# Fitting a helical minibinder to a DUF1844 domain-containing protein

A methionine at the end of a short helix, with a phenylalanine just beyond it, offers a binder an inviting hydrophobic patch on this target, a DUF1844 domain-containing protein. Elsewhere in the site, helices mix further methionines with glutamines and charged residues.

Target sequence: MSAEEKNPLHFHPPMADMFADEDSARFFQIVQMLQRSTMLHMGYLPDQENAFHYNLLEAKEGIEVLRMFQKKTLGNLTTQETQMLRTVISELQMQFTKAPQLHRKRQEEQAQSEVIRETFNKPQDGPVEDLSTSASSEEE

Starting minibinder, 67 residues: SSDPAEIEARMLMPLVLIVGEIYLANPGERSPRQRSGLIRALSEIAAALRDPDQRREVEDVLRRVAA

This is the structural model for those sequences.
């Protein structure tokens, strides 16, 4: 039981270099963390165990936190930071309105897959197949 | 799809495109470090995207940043 846990890395190693200012890179990272958390609560992204969640109250709170962040930083952001934050909020609001449909669709697909699996597998069909009377078992 | 790398790329795509477009629109604020970082980020996103239209959009900005 080592202390070394295998880390899923790849958390944007080149992203800091896109910015001339390191605080802009930190700003981007915070906004992205909130975006990711909000999308996770809407069911768009899985967690680290590849499980999906659906909690629209938490998703709405995530959007409200970003809107608060936008208001409190007004007048202190670069053009890049301002447009990035506006875009994230706008996209999350649109995704929020679509999240119930995505959730229902995923639930329907899971239910269909379960039905197909059971039909296809026909596990332990105790009843004998009466092939000798196939003419009488003709259904419409 | 459920591919974590593609999901991540789709999440990052609009943000990195905005950074790229603003970089292109502001020649007085460009640096070689920013250019290299943008090229790398855009290349990694394009490689992970499965949708050809999204990939083409990213590659267009990449080409303009690299020019």
């Amino acid at each position: 039981m080592s202390a070394e846990e295998k880390n899923p890395l790849h958390f944007h190693p080149p992203m800091a270099d896109m910015f001339a200012d390191e605080d802009s890179a930190r700003f981007f990272q915070i906004v992205q963390m909130l975006q990711r958390s909000t999308m996770l609560h809407m069911g768009y992204l899985p967690d680290q165990e590849n499980a999906f969640h659906y909690n629209l109250l938490e998703a709405k709170e995530g959007i409200e936190v970003l809107r608060m962040f936008q208001k409190k930083t007004l007048g202190n952001l670069t053009t890049q930071e301002t447009q990035m934050l506006r875009t994230v909020i706008s996209e999350l609001q649109m995704q929020f309105t679509k999240a119930p449909q995505l959730h229902r669709k995923r639930q329907e697909e899971q239910a269909q897959s379960e039905v197909i699996r059971e039909t296809f597998n026909k596990p332990q069909d105790g009843p004998v197949e009466d092939l000798s009377t196939s003419a009488s078992s003709e259904e419409e | 799809s459920s591919d974590p790398a593609e999901i991540e790329a789709r999440m990052l795509m609009p943000l990195v495109l905005i950074v790229g477009e603003i970089y292109l629109a502001n020649p007085g604020e460009r640096s070689p470090r920013q250019r290299s970082g943008l090229i790398r980020a855009l290349s990694e996103i394009a490689a992970a995207l499965r949708d050809p239209d999204q990939r083409r959009e990213v590659e267009d900005v990449l080409r303009r940043v690299a020019a």

At the start, the binder's first helix lay across the site, from Ile7 against the target's Leu45 and Pro46 to Ile22 against the target's Gln80. Binder Val16 and Val19 touched that prominent target methionine, Met18, as did Leu38 from the binder's second helix.

Each mutant below carried substitutions in the binder and was compared with the working design, the best one up to that point. All structures and outcomes came from computational prediction and assessment of the interface, and none was measured.

## 1. Leucine 12 to phenylalanine

For leucine 12 to phenylalanine, the prediction was weaker binding than the starting design. Leu12, on the binder's first helix, had rested against target Gln32. With phenylalanine there, the binder could not be placed reliably, so crowding by the larger ring is only a possible explanation.

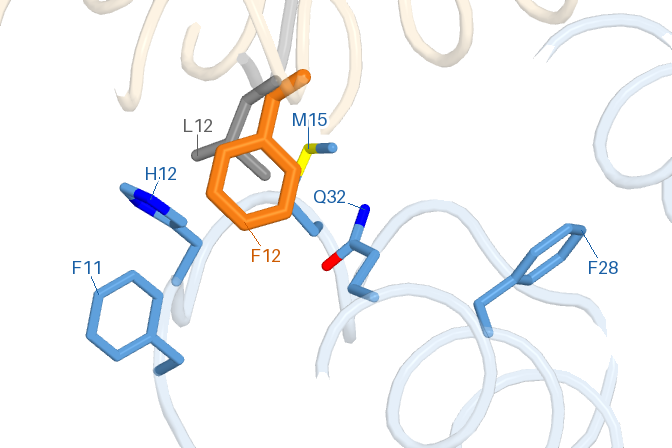
Leucine 12 to phenylalanine, with the old side chain in gray, the new one in orange, and target residues including Met15, Phe28 and Gln32 in blue. In every panel, a dashed line is a polar contact in that particular model; the description keeps to bonds found in a majority of the models.

## 2. Valine 19 to histidine

Carrying valine 19 to histidine, the binder was predicted to bind worse than the working design. This first-helix valine had nestled against the target's Met18, Phe19 and Gln80. The mutant gave no trustworthy bound arrangement, perhaps because a larger, polar ring suits that mostly greasy spot poorly.

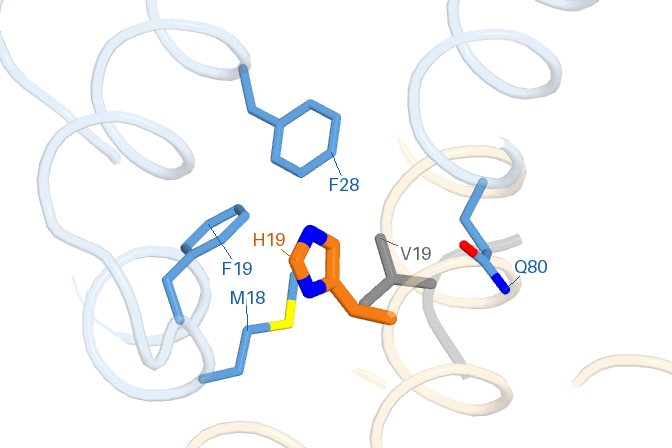
Valine 19 to histidine, beside target Met18, Phe19, Phe28 and Gln80.

## 3. Glutamate 21 to arginine

With glutamate 21 to arginine, predicted affinity for the target improved. Neither side chain made lasting contact with the target from this first-helix position, but binder Pro14 gained packing against target Thr87, and binder Leu15 against target Met84. The charge reversal may therefore have acted indirectly. This mutant became the working design.

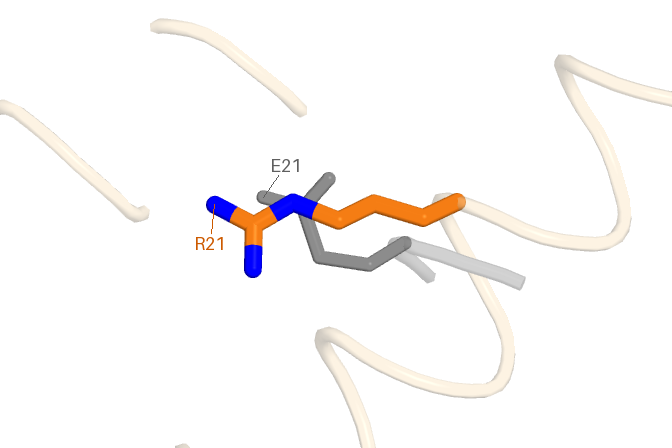
Glutamate 21 to arginine, with no target residue near enough to be drawn.

## 4. Arginine 30 to phenylalanine

Introduced into the binder's loop, arginine 30 to phenylalanine impaired modelled binding. The arginine had no consistent partner, and the phenylalanine only grazed target Met18. The binder shifted, and its Pro14 and Leu15 both left target Thr87, a loss the faint new contact apparently did not repay.

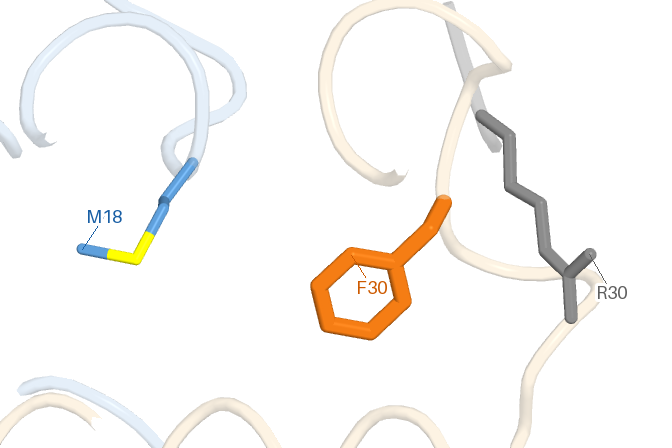
Arginine 30 to phenylalanine, near target Met18.

## 5. Isoleucine 18 to asparagine

Isoleucine 18 to asparagine produced predicted binding about equivalent to that of the working design. The first-helix isoleucine had touched target Gln83 and Met84, while asparagine kept only Met84. Some neighboring packing also went, but gains elsewhere, including a hydrogen bond from the backbone of binder Met11 to target Gln35, may have compensated. The working design kept its isoleucine.

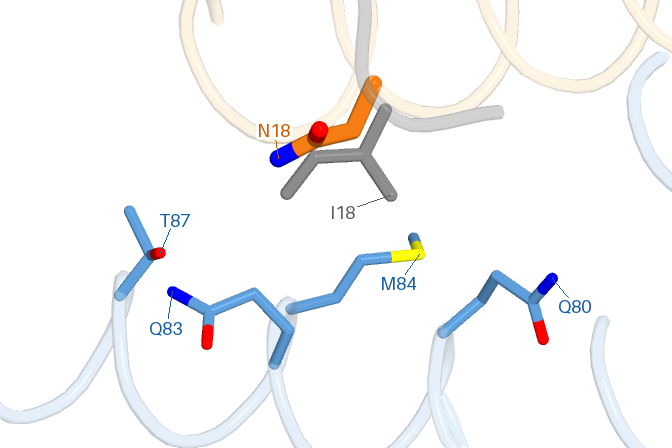
Isoleucine 18 to asparagine, among target Gln80, Gln83, Met84 and Thr87.

## 6. Valine 19 to isoleucine

The valine 19 to isoleucine mutant lost predicted affinity. Isoleucine retained the valine's target partners, Met18, Phe19 and Gln80, and added Met84. However, binder Leu15 came away from target Met84 and Thr87, and binder Gln34 stopped packing against target Met18. One extra carbon seems to have won a local contact at its neighbors' expense.

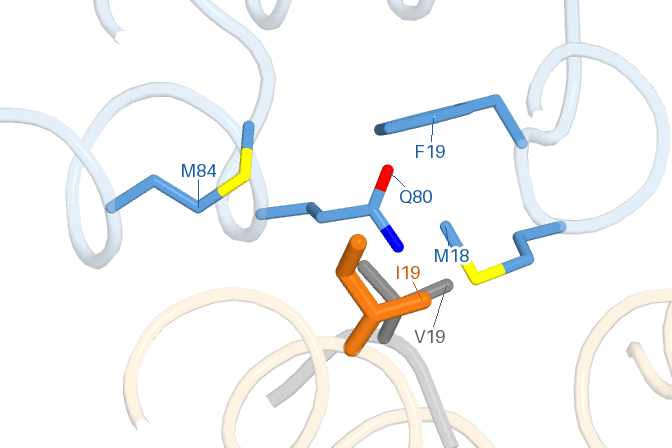
Valine 19 to isoleucine, with target Met18, Phe19, Gln80 and Met84.

## 7. Glutamate 8 to serine, methionine 11 to asparagine, leucine 15 to isoleucine

For glutamate 8 to serine, methionine 11 to asparagine and leucine 15 to isoleucine together, the computed verdict was weakened binding. Binder Glu8 had only brushed target His10 in the working design, and serine held no contact. Binder Asn11 traded methionine's packing against target Gln35 and Met39 for contact with Arg36 and a backbone hydrogen bond to Gln32. Binder Ile15 kept target Met84 and reached Gln32, but lost Phe28, Thr87 and Val88.

The binder also moved. Reduced hydrophobic packing along its first helix is a plausible cause, though no single substitution can be blamed.

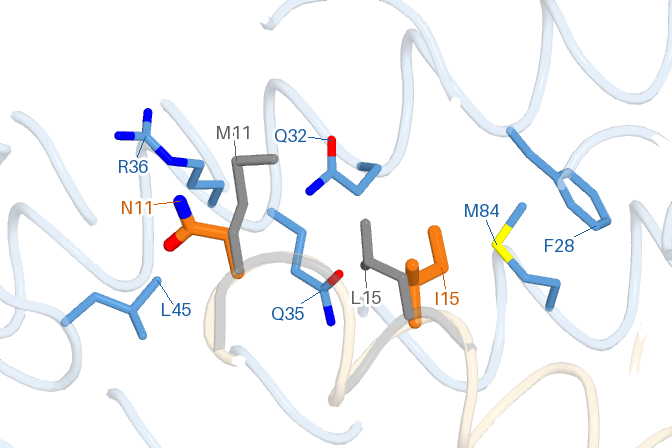
Leucine 15 to isoleucine and methionine 11 to asparagine, with the old binder laid onto the new pose near target Phe28, Gln32, Gln35, Arg36 and Met84.

## 8. Isoleucine 18 to tryptophan

With isoleucine 18 to tryptophan, the binder was expected to bind less well than the working design. The indole gave up target Gln83, kept Met84, reached Phe28, Gln80 and Glu81, and hydrogen-bonded to the Gln80 backbone. Yet the binder shifted, separating its Leu15 from target Thr87 and its Val19 from target Gln80. Asparagine had lost those same contacts without a clear penalty, so accommodating the bulky ring may have been the real cost.

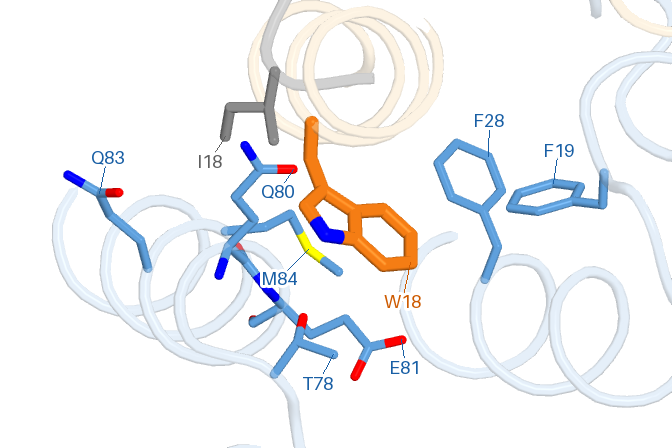
Isoleucine 18 to tryptophan, among target Phe28, Gln80, Glu81, Gln83 and Met84.

## 9. Isoleucine 7 to phenylalanine

After isoleucine 7 to phenylalanine, computed affinity worsened. Near the start of the first helix, the isoleucine had leaned on target Leu45, and the ring added target Met39 and Tyr44. These seemingly suitable hydrophobic contacts do not explain the decline.

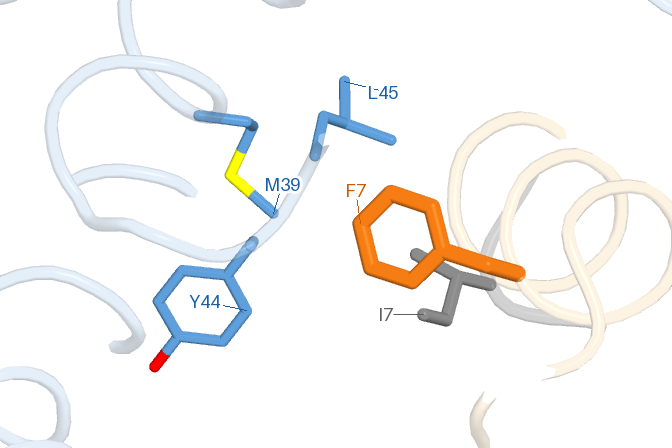
Isoleucine 7 to phenylalanine, beside target Met39, Tyr44 and Leu45.

## 10. Leucine 15 to valine

Placed in the middle of the first helix, leucine 15 to valine improved predicted binding. The shorter side chain kept target Phe28 and Met84 while releasing Thr87 and Val88. Binder Pro14 moved from target Thr87 to Glu91, binder Ile22 reached target Gln83, and binder Gln34 gained a hydrogen bond to target Gln80, although binder Ile18 left target Met84. A smaller residue may have let the surrounding surfaces settle together. Valine joined Arg21 in the working design.

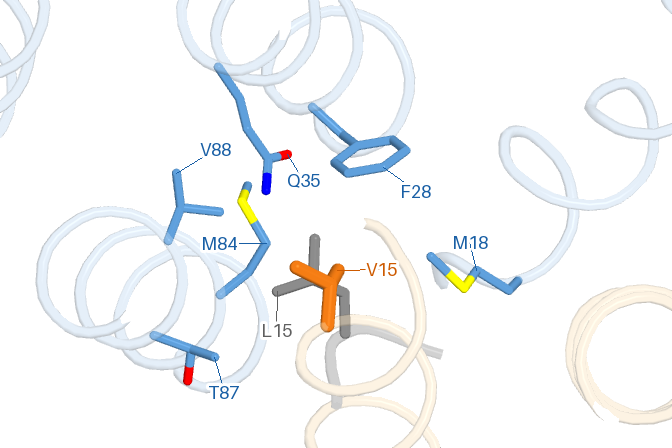
Leucine 15 to valine, with target Phe28, Met84, Thr87 and Val88.

## 11. Arginine 30 to phenylalanine

Compared with the updated working design, arginine 30 to phenylalanine produced far looser predicted binding. The loop arginine still had no stable target contact, and this time the mutant yielded no dependable placement. The contacts offer no explanation.

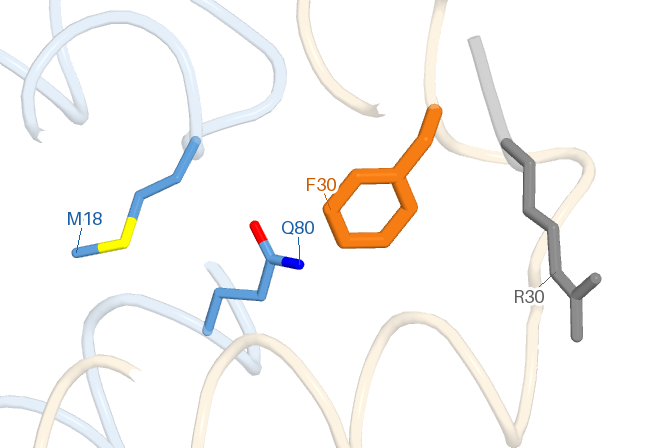
Arginine 30 to phenylalanine, with the mutant laid onto the earlier design's pose near target Met18 and Gln80.

## 12. Valine 19 to alanine

The valine 19 to alanine mutant lost affinity in the model. Alanine still touched target Met18 and Phe19, but the binder repositioned, gaining some contacts while losing others, including those of its Pro14 with target Glu91 and its Ile18 with target Gln83. With histidine and isoleucine also unfavorable, valine appeared to be a well-sized spacer here.

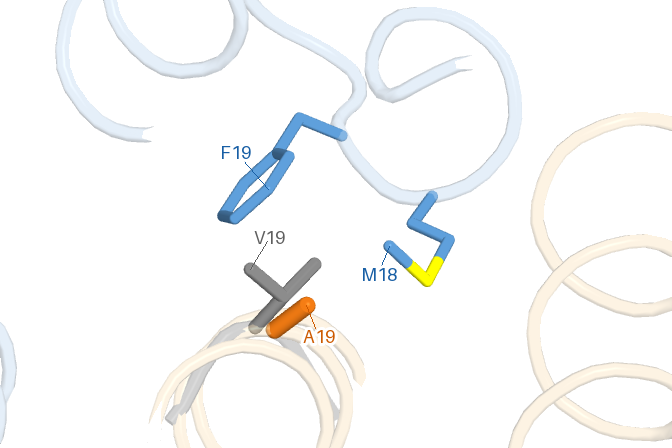
Valine 19 to alanine, with the old binder laid onto the new pose beside target Met18 and Phe19.

## 13. Arginine 40 to lysine, alanine 41 to leucine, glutamate 44 to methionine

For arginine 40 to lysine, alanine 41 to leucine and glutamate 44 to methionine, all on the second helix, the prediction was greatly weakened binding. Lysine kept contact with target Pro14 but lacked arginine's salt bridge to target Asp17. Leucine spread beyond alanine's target partner, Met15, onto Pro14 and Met18, while methionine lost glutamate's contact with target Pro14. The hydrogen bond from binder Gln34 to target Gln80 also disappeared. Lost polar contacts or added bulk could be responsible, but the substitutions were not tested separately.

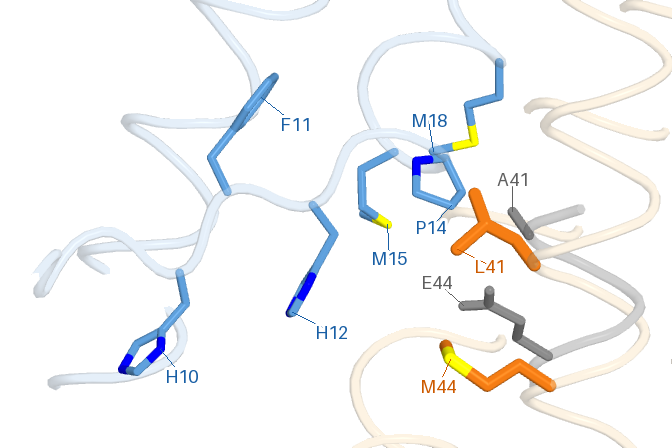
Alanine 41 to leucine and glutamate 44 to methionine, near target His12, Pro14, Met15 and Met18.

## 14. Glutamate 8 to methionine, leucine 12 to asparagine, arginine 33 to alanine

Carrying glutamate 8 to methionine, leucine 12 to asparagine and arginine 33 to alanine, the binder was predicted to bind better than the working design. Its position 8 exchanged a salt bridge with target Arg36 for packing against target Gln35 and Leu45. Its position 12 stayed against target Met15, left Gln32 and formed a hydrogen bond to Gln35. On the second helix, alanine only skimmed target Asp17, where arginine had hydrogen-bonded to the backbone of target Phe19.

Binder Met11 also moved from target Gln35 and Arg36 toward Glu91, and binder Pro4 and Ile7 met the target's loop at Pro46 and Tyr44. This mutant alone could not apportion the credit, and all three substitutions were carried forward.

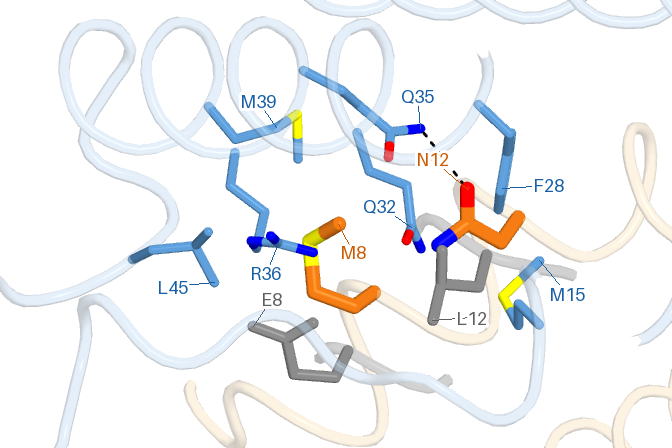
Glutamate 8 to methionine and leucine 12 to asparagine, among target Met15, Gln32, Gln35, Arg36 and Leu45.

## 15. Methionine 11 to serine

With methionine 11 to serine, predicted affinity worsened sharply. The first-helix methionine had stretched across target Met39, Glu91, Leu92 and Gln95. Serine instead touched target Val88 and hydrogen-bonded to Gln35, while the binder shifted and its Asn12 lost its own bond to that glutamine. A short polar side chain apparently could not replace methionine's long, flexible packing surface.

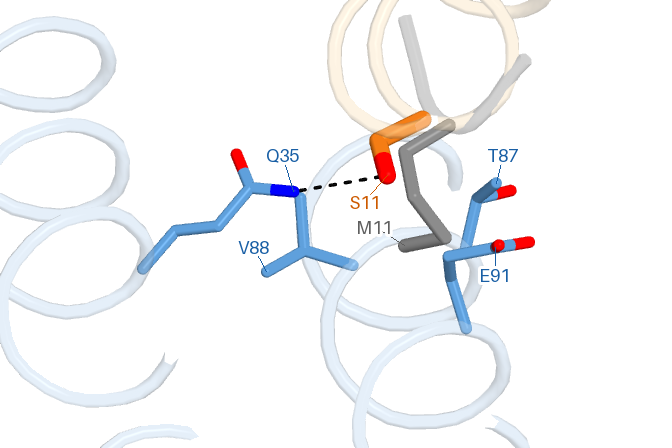
Methionine 11 to serine, with the old binder laid onto the new pose near target Gln35, Thr87, Val88 and Glu91.

## 16. Arginine 30 to phenylalanine

Introduced into this working design, arginine 30 to phenylalanine severely impaired modelled binding. Again the arginine had no regular target partner, and the mutant could not be positioned with confidence. An effect on the loop's shape or the binder's charge is conceivable, but remains a guess.

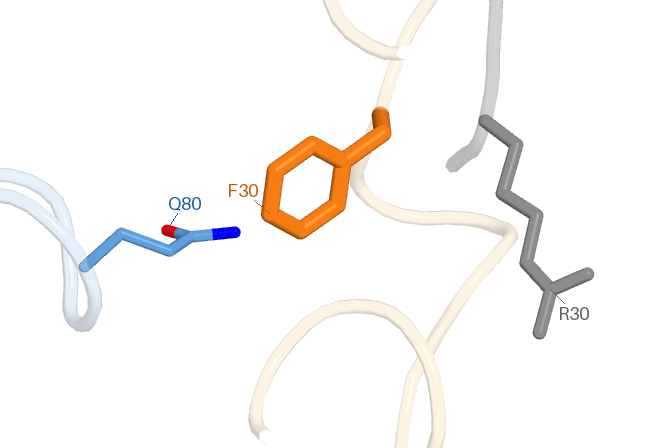
Arginine 30 to phenylalanine, near target Gln80.

## 17. Methionine 8 to glutamate

Methionine 8 to glutamate produced much looser computed binding than the working design. The salt bridge to target Arg36 returned in place of packing against target Gln35 and Leu45. Binder Met11 swung back from target Glu91, and binder Pro4 and Ile7 left target Pro46 and Tyr44. This reversal isolated position 8, suggesting that methionine supported a packing arrangement worth more than the charge pair.

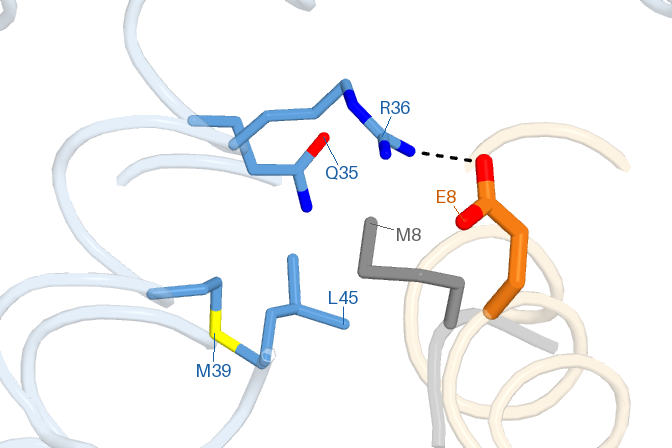
Methionine 8 to glutamate, with target Gln35, Arg36, Met39 and Leu45.

## 18. Methionine 8 to glutamate, valine 19 to isoleucine, isoleucine 22 to glutamate

The mutant combining methionine 8 to glutamate, valine 19 to isoleucine and isoleucine 22 to glutamate lost a great deal of predicted affinity. Binder Glu8 again paired with target Arg36, and binder Met11 left target Glu91, Leu92 and Gln95. Binder Ile19 gained target Met84 but lost valine's packing and backbone hydrogen bond with Gln80. Binder Glu22 hydrogen-bonded to that glutamine while giving up target Thr79 and Gln83. The first two substitutions had each been unfavorable alone, so the effect of the third remained unclear.

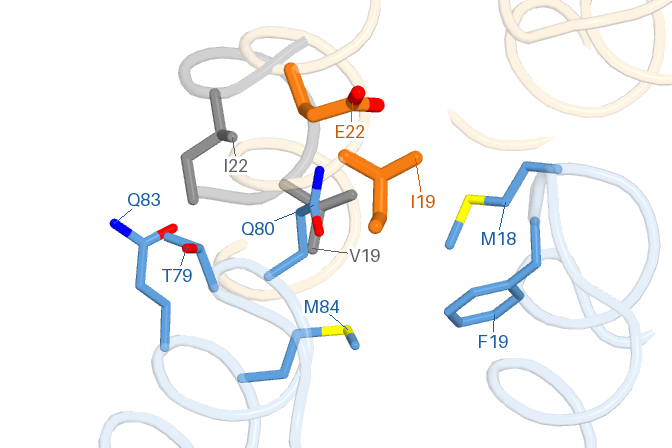
Valine 19 to isoleucine and isoleucine 22 to glutamate, beside target Met18, Phe19, Thr79, Gln80, Gln83 and Met84.

## 19. Asparagine 12 to leucine

For asparagine 12 to leucine, the prediction was far weaker binding than the working design. Leucine preserved contact with target Met15, but its hydrocarbon side chain could not hydrogen-bond to target Gln35. Binder Met8 lost its packing against that glutamine too, suggesting that the asparagine both supplied a polar contact and held the glutamine where methionine could reach it.

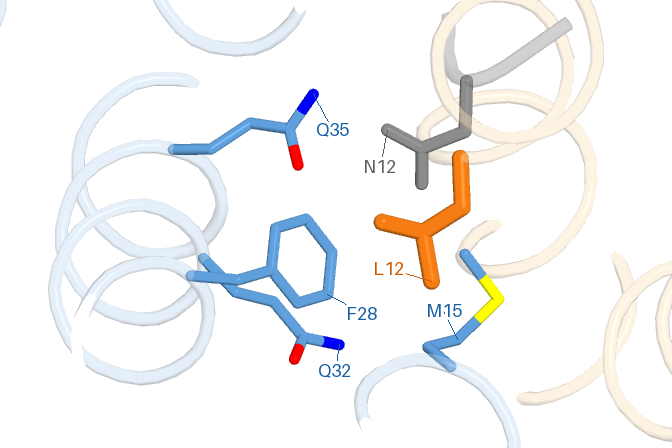
Asparagine 12 to leucine, among target Met15, Phe28, Gln32 and Gln35.

## What this target wants from a binder

The best design of the series was mutant 14: SSDPAEIMARMNMPVVLIVGRIYLANPGERSPAQRSGLIRALSEIAAALRDPDQRREVEDVLRRVAA

It differed from the start by glutamate 8 to methionine, leucine 12 to asparagine, leucine 15 to valine, glutamate 21 to arginine and arginine 33 to alanine. Its predicted binding was far better than the starting design's, and its interface was modelled with confidence.

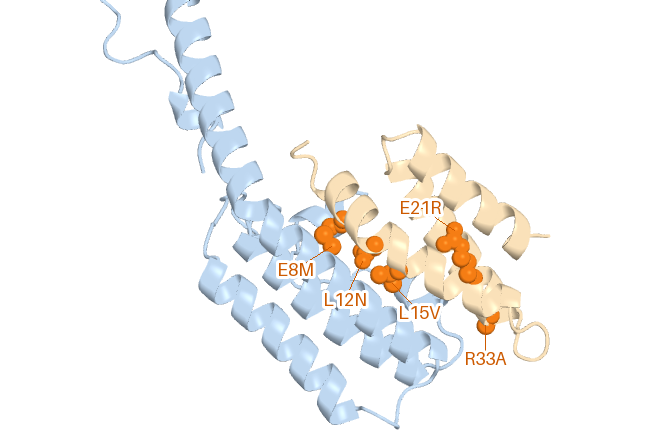
The whole final complex, with the target in pale blue, the binder in pale orange and the side chains that differ from the start as orange spheres.

The predictions favored a largely hydrophobic first helix with a well-placed amide. The clearest preferences were for methionine at binder position 8 against target Gln35 and Leu45, methionine at 11 against target Met39, Glu91, Leu92 and Gln95, and asparagine at 12 to hydrogen-bond with target Gln35. Further along, they favored compact valines at binder positions 15 and 19, facing target Met84 and the target's Met18 and Phe19 patch respectively. Binder position 18 accepted isoleucine or asparagine.

On the second helix, the best design used Gln34 to hydrogen-bond with target Gln80 and the Met18 backbone, Leu38 and Ala41 to cover that methionine, and Arg40 to pair with target Asp17, though none was tested alone. Arginines at binder positions 21 and 30 were preferred despite lacking steady contacts, while the contribution of binder Ala33 was never isolated.

The predictions argued against aromatic rings at binder positions 7, 12, 18, 19 and 30, serine at 11 and glutamate at 8. An added contact or salt bridge did not guarantee better predicted binding, so each side chain is best judged by how the rest of the helix sits around it.